Side-chain changes in a minibinder against elongation factor 1-beta

The starting design is a 93-residue minibinder that lays its fourth strand and second helix against elongation factor 1-beta from Thermoplasmata. Nothing here is measured in a laboratory: all structures and outcomes are computed predictions.

Target: MNALNAGLWGRDKMGEVSMTIRIMPDDAGMDMEKLKESVVKVLPDYAKLVGTEEKPIAFGLKALLVKIIMPDQSPDELIDKISTVEHVENAEIQDLSLI

Starting design: PSLMERVAEIAREVTEEFNGILDDLEVGDDYVIVRVTLTAEDGREVPITVDIMAEPLSPDYVLVRQLATGQGPGLLYEFAARLRDRVRELMAQ

The two are predicted to dock like this:
């Protein structure tokens, strides 16, 4: 029996990975709300959306930041799925945390 | 050696396992920062930074947190996860 409580838990539980994925649209005029909806639609069941944020890059171009919590496994499948979304130019992990 | 010095040795070993270049290793009282350059399968050099921080939460428990930044999702995860697993083995002793 184990418990996770800010580090007191999880000795026998499967770990989790928290990550921020940075998504660049292929068009500076892209409707970012629609892009977000398209990305969220392809998230596999194991990937829990924590939140999203838009970050201005330049001259109307914005990046979509998507924060995900998922099981401790390679993120390759997740990134591949997001990369298939129409109008996604690039998807890459900006940072990840392992506990 | 201190706990963080033992963690730093693990960081060196994991870097070697990945055939990486150890660019920098900073060891403090409750943290280790490791900067490596790994080579992806396509030949691209991938710089990765992993911050390992120990936070004592009680006399019996220490939280080890890890933040990894870099490019290339599979390689970033694999390096960070291997390092995390090695540190967990150390903490379980």
């Amino acid at each position: 029996m184990n418990a996770l409580n800010a580090g007191l838990w999880g000795r026998d539980k499967m770990g989790e990975v928290s990550m921020t994925i940075r998504i660049m649209p292929d068009d500076a005029g892209m409707d970012m709300e629609k892009l977000k909806e398209s990305v969220v639609k392809v998230l596999p069941d194991y990937a829990k959306l924590v939140g999203t944020e838009e970050k201005p890059i330049a001259f109307g171009l914005k990046a979509l930041l998507v924060k995900i919590i998922m099981p401790d496994q390679s993120p390759d499948e997740l990134i591949d799925k997001i990369s298939t979304v129409e109008h996604v130019e690039n998807a890459e992990i900006q940072d990840l945390s392992l506990i | 050696p201190s706990l963080m010095e033992r963690v730093a040795e693990i960081a060196r070993e994991v870097t070697e396992e990945f055939n990486g270049i150890l660019d920098d290793l900073e060891v403090g009282d409750d943290y280790v920062i490791v900067r490596v350059t790994l080579t992806a399968e396509d030949g691209r050099e991938v710089p990765i930074t992993v911050d390992i921080m120990a936070e004592p939460l009680s006399p019996d428990y220490v939280l080890v947190r890890q933040l990894a930044t870099g490019q290339g999702p599979g390689l970033l995860y694999e390096f960070a996860a291997r390092l995390r697993d090695r540190v967990r083995e150390l903490m379980a002793q």

On strand 4, binder Gln66 and Ala68 pair backbone to backbone with target Leu98 and Leu96, respectively. On helix 2, binder Pro73 and Leu76 meet a hydrophobic patch around target Ile93, Tyr77 lies against the target's Asp72–Pro75 segment, and Arg84 forms a salt bridge with target Asp72. Each candidate changes the binder and is compared with the baseline, the best design so far.

1. Binding to the target under p.Ser58Lys and p.Val64Leu is predicted to be preserved. These positions, on strands 3 and 4, make no lasting target contact before or after, which may explain the tolerance. The binder shifts, but the starting design remains the baseline.

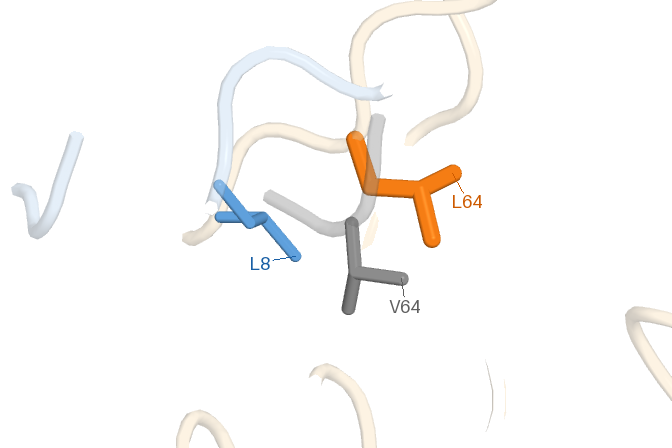
The p.Val64Leu site with target Leu8, with the old side chain gray, the new one orange and the target blue, as in all close-ups. The close-ups each come from a single predicted structure, whose polar contacts are dashed; the text goes by what most predictions agree on, which may be fewer bonds.

2. The expected effect of p.Thr69Ile on affinity is none. On strand 4, threonine rests against target Asp95, whereas isoleucine only grazes target Gln94 and Asp95 as the binder shifts. These polar neighbours probably offer a hydrophobic side chain little. The change is not kept.

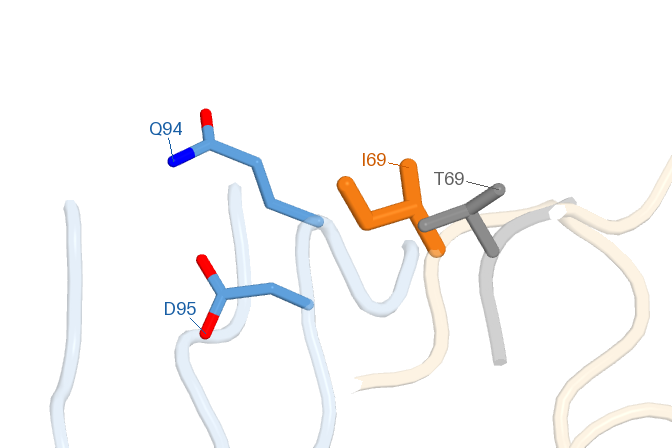
The p.Thr69Ile site with target Gln94 and Asp95.

3. The candidate with p.Leu67His is modelled as level with the baseline. Leucine on strand 4 lies against target Asp95; histidine, in a shifted complex, only brushes target Asp95, Leu96 and Ser97. The leucine contact therefore seems dispensable. The baseline stands.

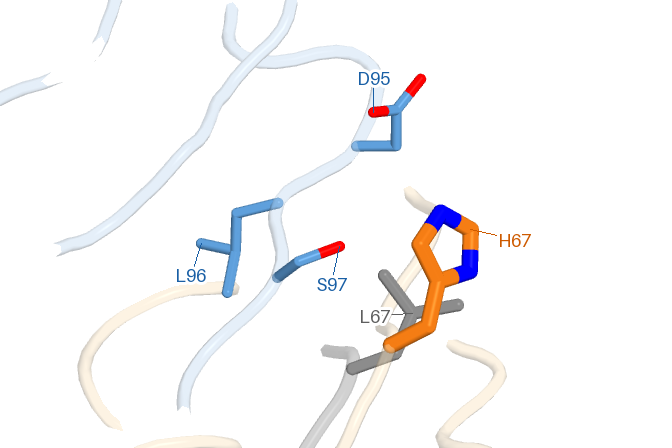
The p.Leu67His site with target Asp95, Leu96 and Ser97.

4. The computed binding call for p.Leu67Lys is no change. The binder moves, but lysine keeps leucine's contact with target Asp95. Although their charges are complementary, no salt bridge appears, perhaps because water competes for both groups. Leucine is retained.

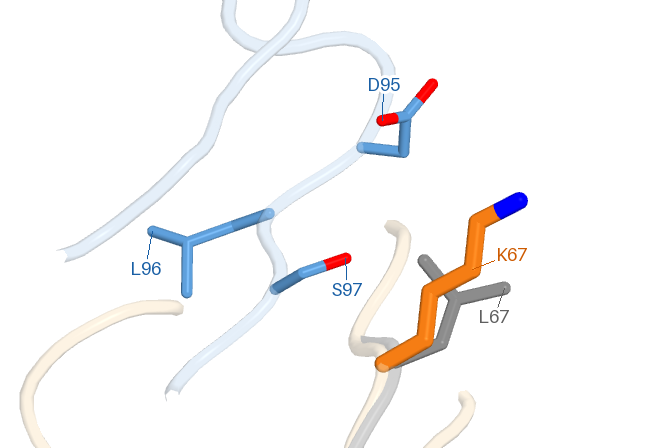
The p.Leu67Lys site with target Asp95, Leu96 and Ser97.

5. Predicted affinity after p.Ala81Ser is unchanged. Despite a shift of the binder, both residues sit on helix 2 just within reach of target Leu98. An added hydroxyl apparently matters little at so marginal a contact, and it is not adopted.

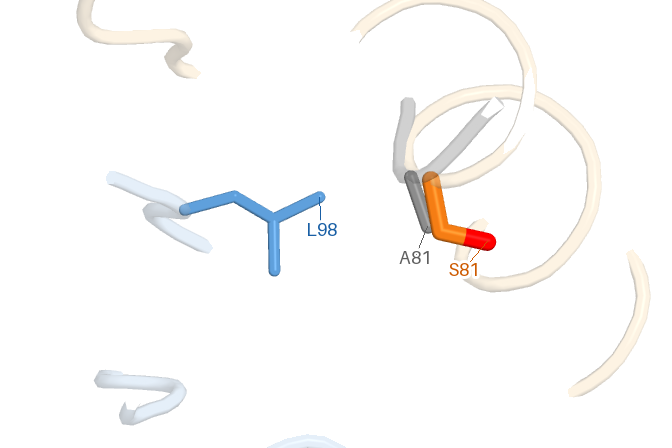
The p.Ala81Ser site with target Leu98.

6. Binding under p.Tyr61Glu and p.Arg88Lys is expected to be preserved. Binder Tyr61, on strand 4, lies against target Leu8 and Arg11, while glutamate only skims target Asn5. On helix 2, binder Arg88 hydrogen-bonds to the backbone of target Ile99; lysine instead rests on target Trp9 and bonds to its backbone. The binder shifts, and its Gln66 gains a backbone hydrogen bond to target Ser97. Gains and losses may cancel, and neither change is kept.

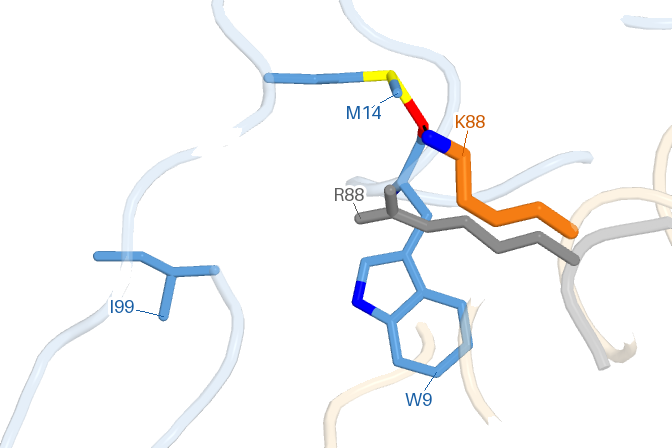
The p.Arg88Lys site with target Trp9, Met14 and Ile99.

7. No effect on affinity is expected from p.Gln66Asn with p.Leu76Glu. Binder residue 66 switches its backbone pairing from target Leu98 to Leu96, against which it also packs, suggesting that the strands slip in register. Glutamate on helix 2 gives up leucine's contacts with target Ile93 and Leu96, and binder Leu67 leaves target Asp95. The contacts do not explain why these losses are tolerated. The baseline stays.

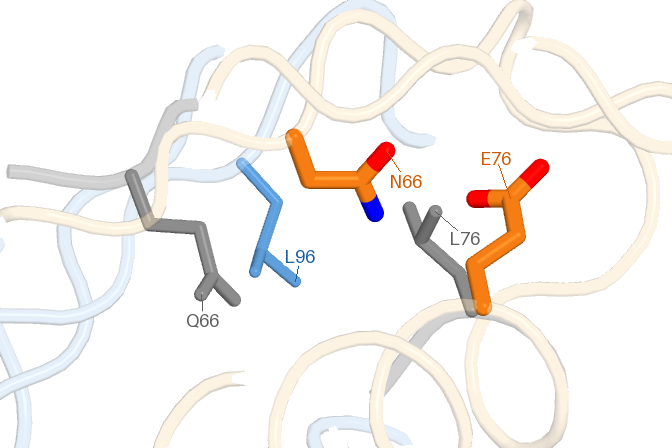
The p.Gln66Asn and p.Leu76Glu sites with target Leu96, the old binder superposed on the new pose.

8. The candidate with p.Leu57Glu, p.Leu63Phe, p.Leu76Met and p.Tyr77Leu is a predicted regression from the baseline. It cannot be placed reliably, so only the old contacts are known. Binder Leu57 and Leu63, on strands 3 and 4, lightly touch target Leu8 and Ile99, respectively, and binder Leu76 covers target Ile93 and Leu96. Binder Tyr77 packs broadly and hydrogen-bonds to target Asp72 and the Gln73 backbone. Losing its ring and hydroxyl is a plausible cause, but no change is isolated. All are discarded.

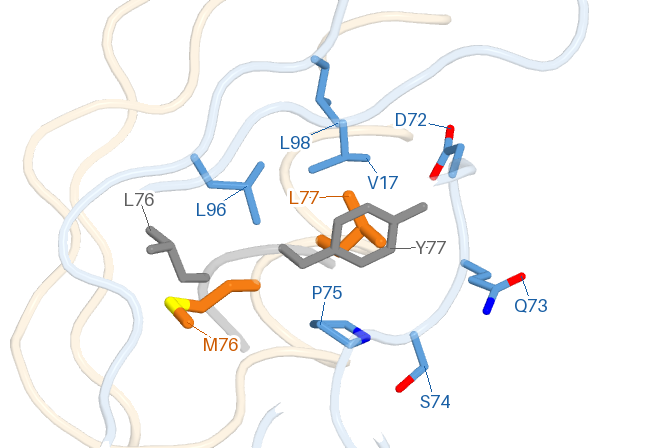
The p.Tyr77Leu and p.Leu76Met sites with target Val17, Asp72–Pro75, Leu96 and Leu98.

9. The computed binding call for p.Arg88Ile is a loss. No dependable complex emerges, but isoleucine's short, nonpolar side chain cannot replace arginine's hydrogen bond to the backbone of target Ile99. Since lysine is tolerated in candidate 6, this helix position seems to favor a long, positively charged donor. Arginine stays.

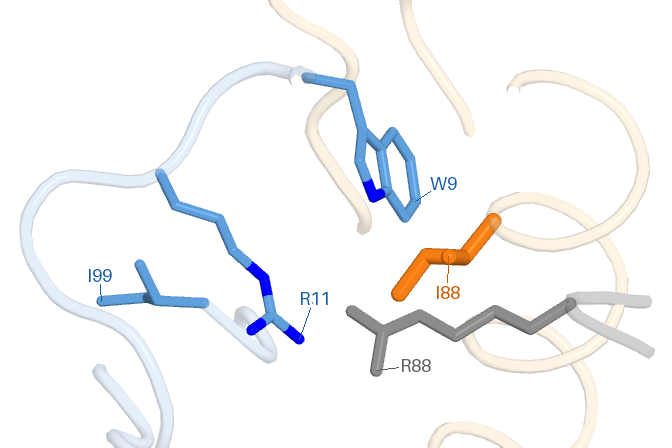
The p.Arg88Ile site with target Trp9, Arg11 and Ile99.

10. Predicted affinity after p.Asp42Glu and p.Gln66Tyr is greatly improved. Binder loop residue 42 has no persistent target contact in either form. On strand 4, tyrosine keeps the backbone pairing with target Leu98 and adds packing against it, as suits an aromatic ring beside an aliphatic side chain. The binder shifts: its Arg84 now lies against target Ile99 and bonds to that backbone, while its Leu67 leaves target Asp95. The contacts point to tyrosine, though neither change is tested alone. Both enter the baseline.

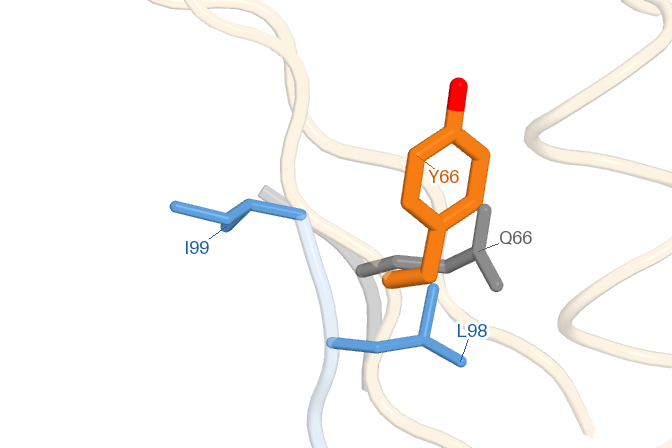
The p.Gln66Tyr site with target Leu98 and Ile99.

11. Binding under p.Ala80Leu and p.Arg84Ala is predicted to be severely impaired. The candidate's placement is uncertain. In the baseline's helix 2, Arg84 forms a salt bridge with target Asp72, lies along target Leu98 and Ile99, and bonds to the latter's backbone, while Ala80 just reaches target Leu98. Alanine lacks arginine's charge and length, and leucine may crowd the interface. Either could be responsible, and both are dropped.

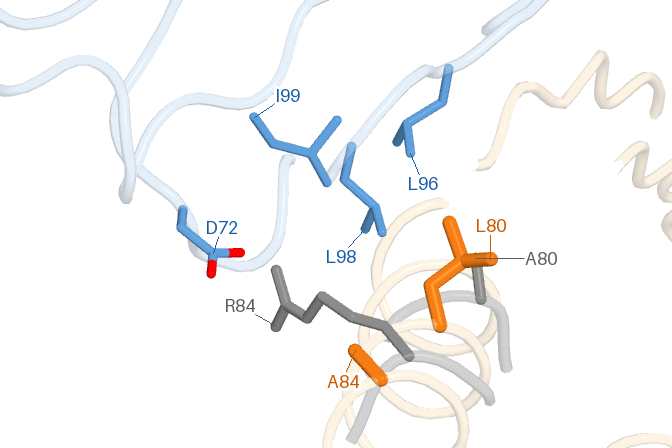
The p.Arg84Ala and p.Ala80Leu sites with target Asp72, Leu96, Leu98 and Ile99, the candidate superposed on the earlier pose.

12. The expected effect of p.Ala68Phe on affinity is strongly detrimental. Alanine on strand 4 pairs with the backbone of target Leu96; with phenylalanine, no trustworthy arrangement is found. The large ring probably lacks room and holds the strands apart. Alanine is retained.

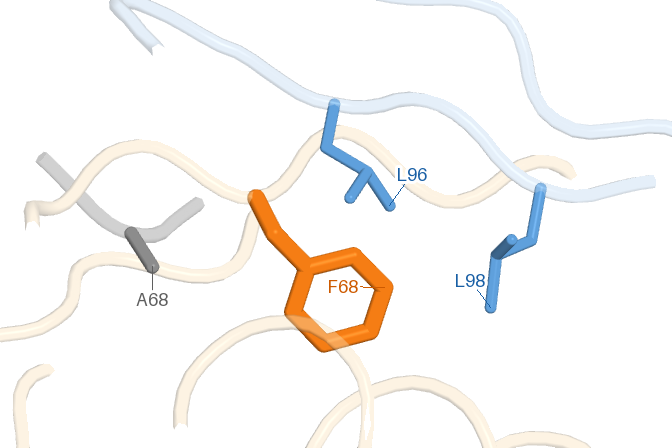
The p.Ala68Phe site with target Leu96 and Leu98.

13. The candidate with p.Tyr77Arg is modelled as a large regression from the baseline. Tyrosine on helix 2 nestles among target Val17, Asp72–Pro75, Leu96 and Leu98, hydrogen-bonding to target Asp72 and the Gln73 backbone. Arginine could in principle pair with the aspartate, yet yields no well-defined complex. Together with candidate 8, this suggests a site suited to a flat ring with a polar tip. Tyrosine stays.

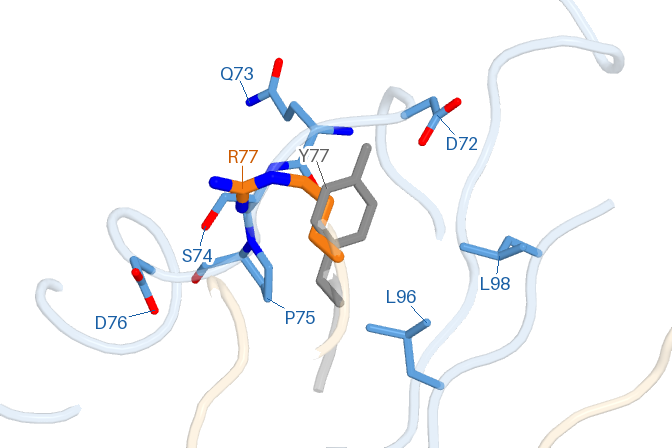
The p.Tyr77Arg site with target Asp72–Asp76, Leu96 and Leu98, the candidate superposed on the earlier pose.

14. The computed binding call for p.Val64Trp, p.Tyr66Leu, p.Thr69Gln and p.Arg88Val is a large loss. On binder strand 4, Trp64 loses valine's faint contact with target Ile99, Leu66 keeps the backbone bond to target Leu98 but not the packing, and Gln69 only grazes target Gln94 and Asp95. Binder Val88 and Arg84 both lose hold of target Ile99, although binder Leu76 gains contact with target Leu96. A looser grip on the target's last residues is a likely cause, but no single change can be blamed. None is kept.

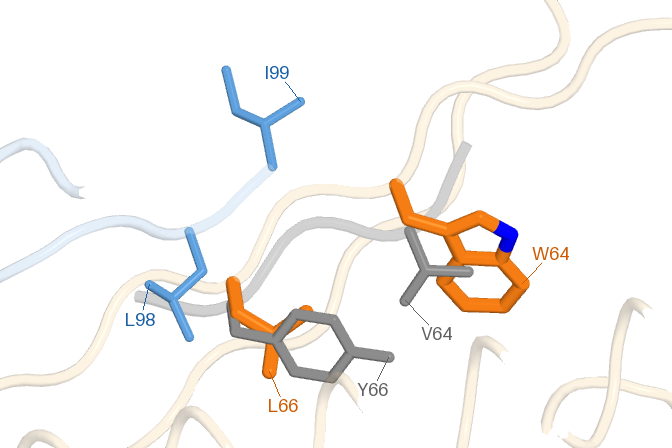
The p.Tyr66Leu and p.Val64Trp sites with target Leu98 and Ile99.

15. Predicted affinity after p.Met91Gln is improved. Neither residue, near the end of helix 2, engages the target consistently. Elsewhere, binder Leu63 settles against target Ile99 and binder Gln71 leaves target Glu92. The benefit appears indirect, and the contacts do not show how it arises. The change joins the baseline.

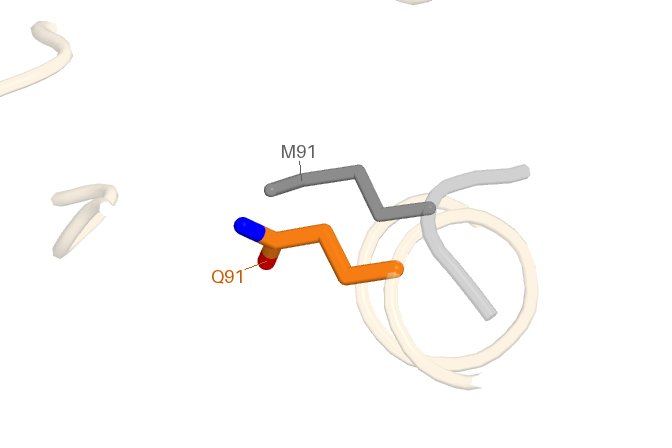
The p.Met91Gln site, with no target residue near enough to draw.

16. Binding under p.Ala40Asp, p.Tyr61Ser, p.Thr69Ile and p.Gly72Lys is predicted to be improved. Binder positions 40 (strand 2), 61 (strand 4) and 72 (a loop) have no stable target contact in either design. Binder Ile69 trades threonine's packing against target Asp95 for glancing contact, as in candidate 2, where it is neutral alone. Binder Leu76 gains contact with target Leu96, but also does so in candidate 14, so the contacts leave the improvement unexplained. All four changes are carried forward.

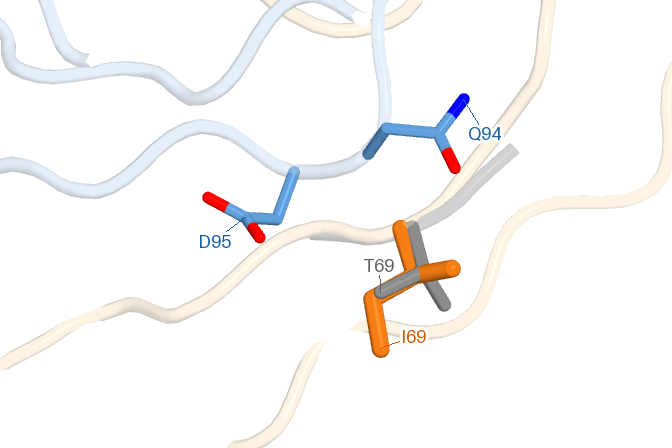
The p.Thr69Ile site with target Gln94 and Asp95.

17. The expected effect of p.Ala68Tyr with p.Gly74Gln on affinity is strongly detrimental. The candidate has no reliable placement. In the baseline, binder Ala68 pairs with target Leu96, and the backbone of binder Gly74, early in helix 2, hydrogen-bonds to target Asp76. Tyrosine may crowd the strands as phenylalanine seems to, and glutamine may obstruct the helix's approach, but their effects are not separated. Neither is adopted.

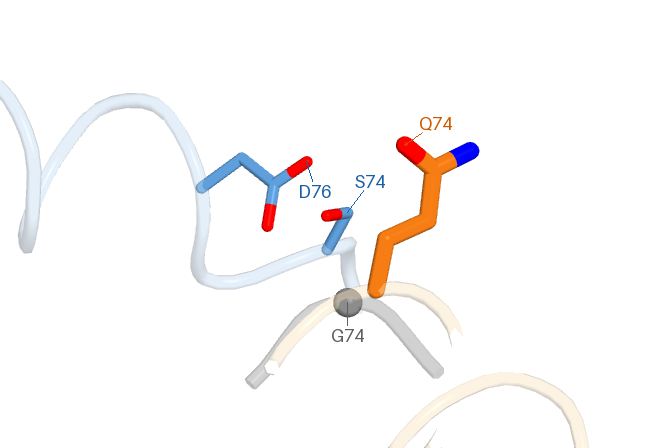
The p.Gly74Gln site with target Ser74 and Asp76.

The best design overall is candidate 16, which is predicted to bind far better than the starting design, with a confidently modelled interface. It carries p.Ala40Asp, p.Asp42Glu, p.Tyr61Ser, p.Gln66Tyr, p.Thr69Ile, p.Gly72Lys and p.Met91Gln.

Final design: PSLMERVAEIAREVTEEFNGILDDLEVGDDYVIVRVTLTDEEGREVPITVDIMAEPLSPDSVLVRYLAIGQKPGLLYEFAARLRDRVRELQAQ

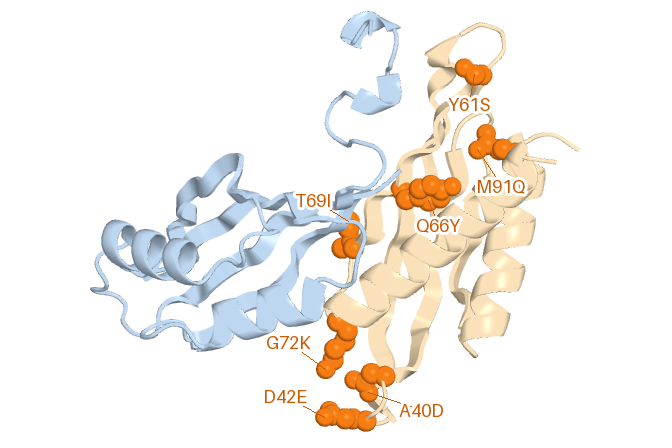
The whole final complex, with the target pale blue, the binder pale orange and side chains that differ from the start as orange spheres.

The predictions favor a binder that pairs a strand with the target's last strand and covers the adjacent surface with a helix. On the binder strand, they favor a small residue at 68, opposite target Leu96, and apparently tyrosine at 66, against target Leu98. On the binder helix, they favor tyrosine at 77 for packing and hydrogen bonds, arginine at 84 to reach target Asp72 and Ile99, and a long, positive donor at 88. Binder Pro73, Gly74 and Leu76 complete this face, though none is tested alone.

Binder positions 67, 69 and 81 tolerate the single changes tried, and positions outside the contact surface, such as 91, can still help. The predictions disfavor aromatic bulk at 68, replacement of Tyr77, short nonpolar residues at 88, and shortening residue 84 while enlarging residue 80.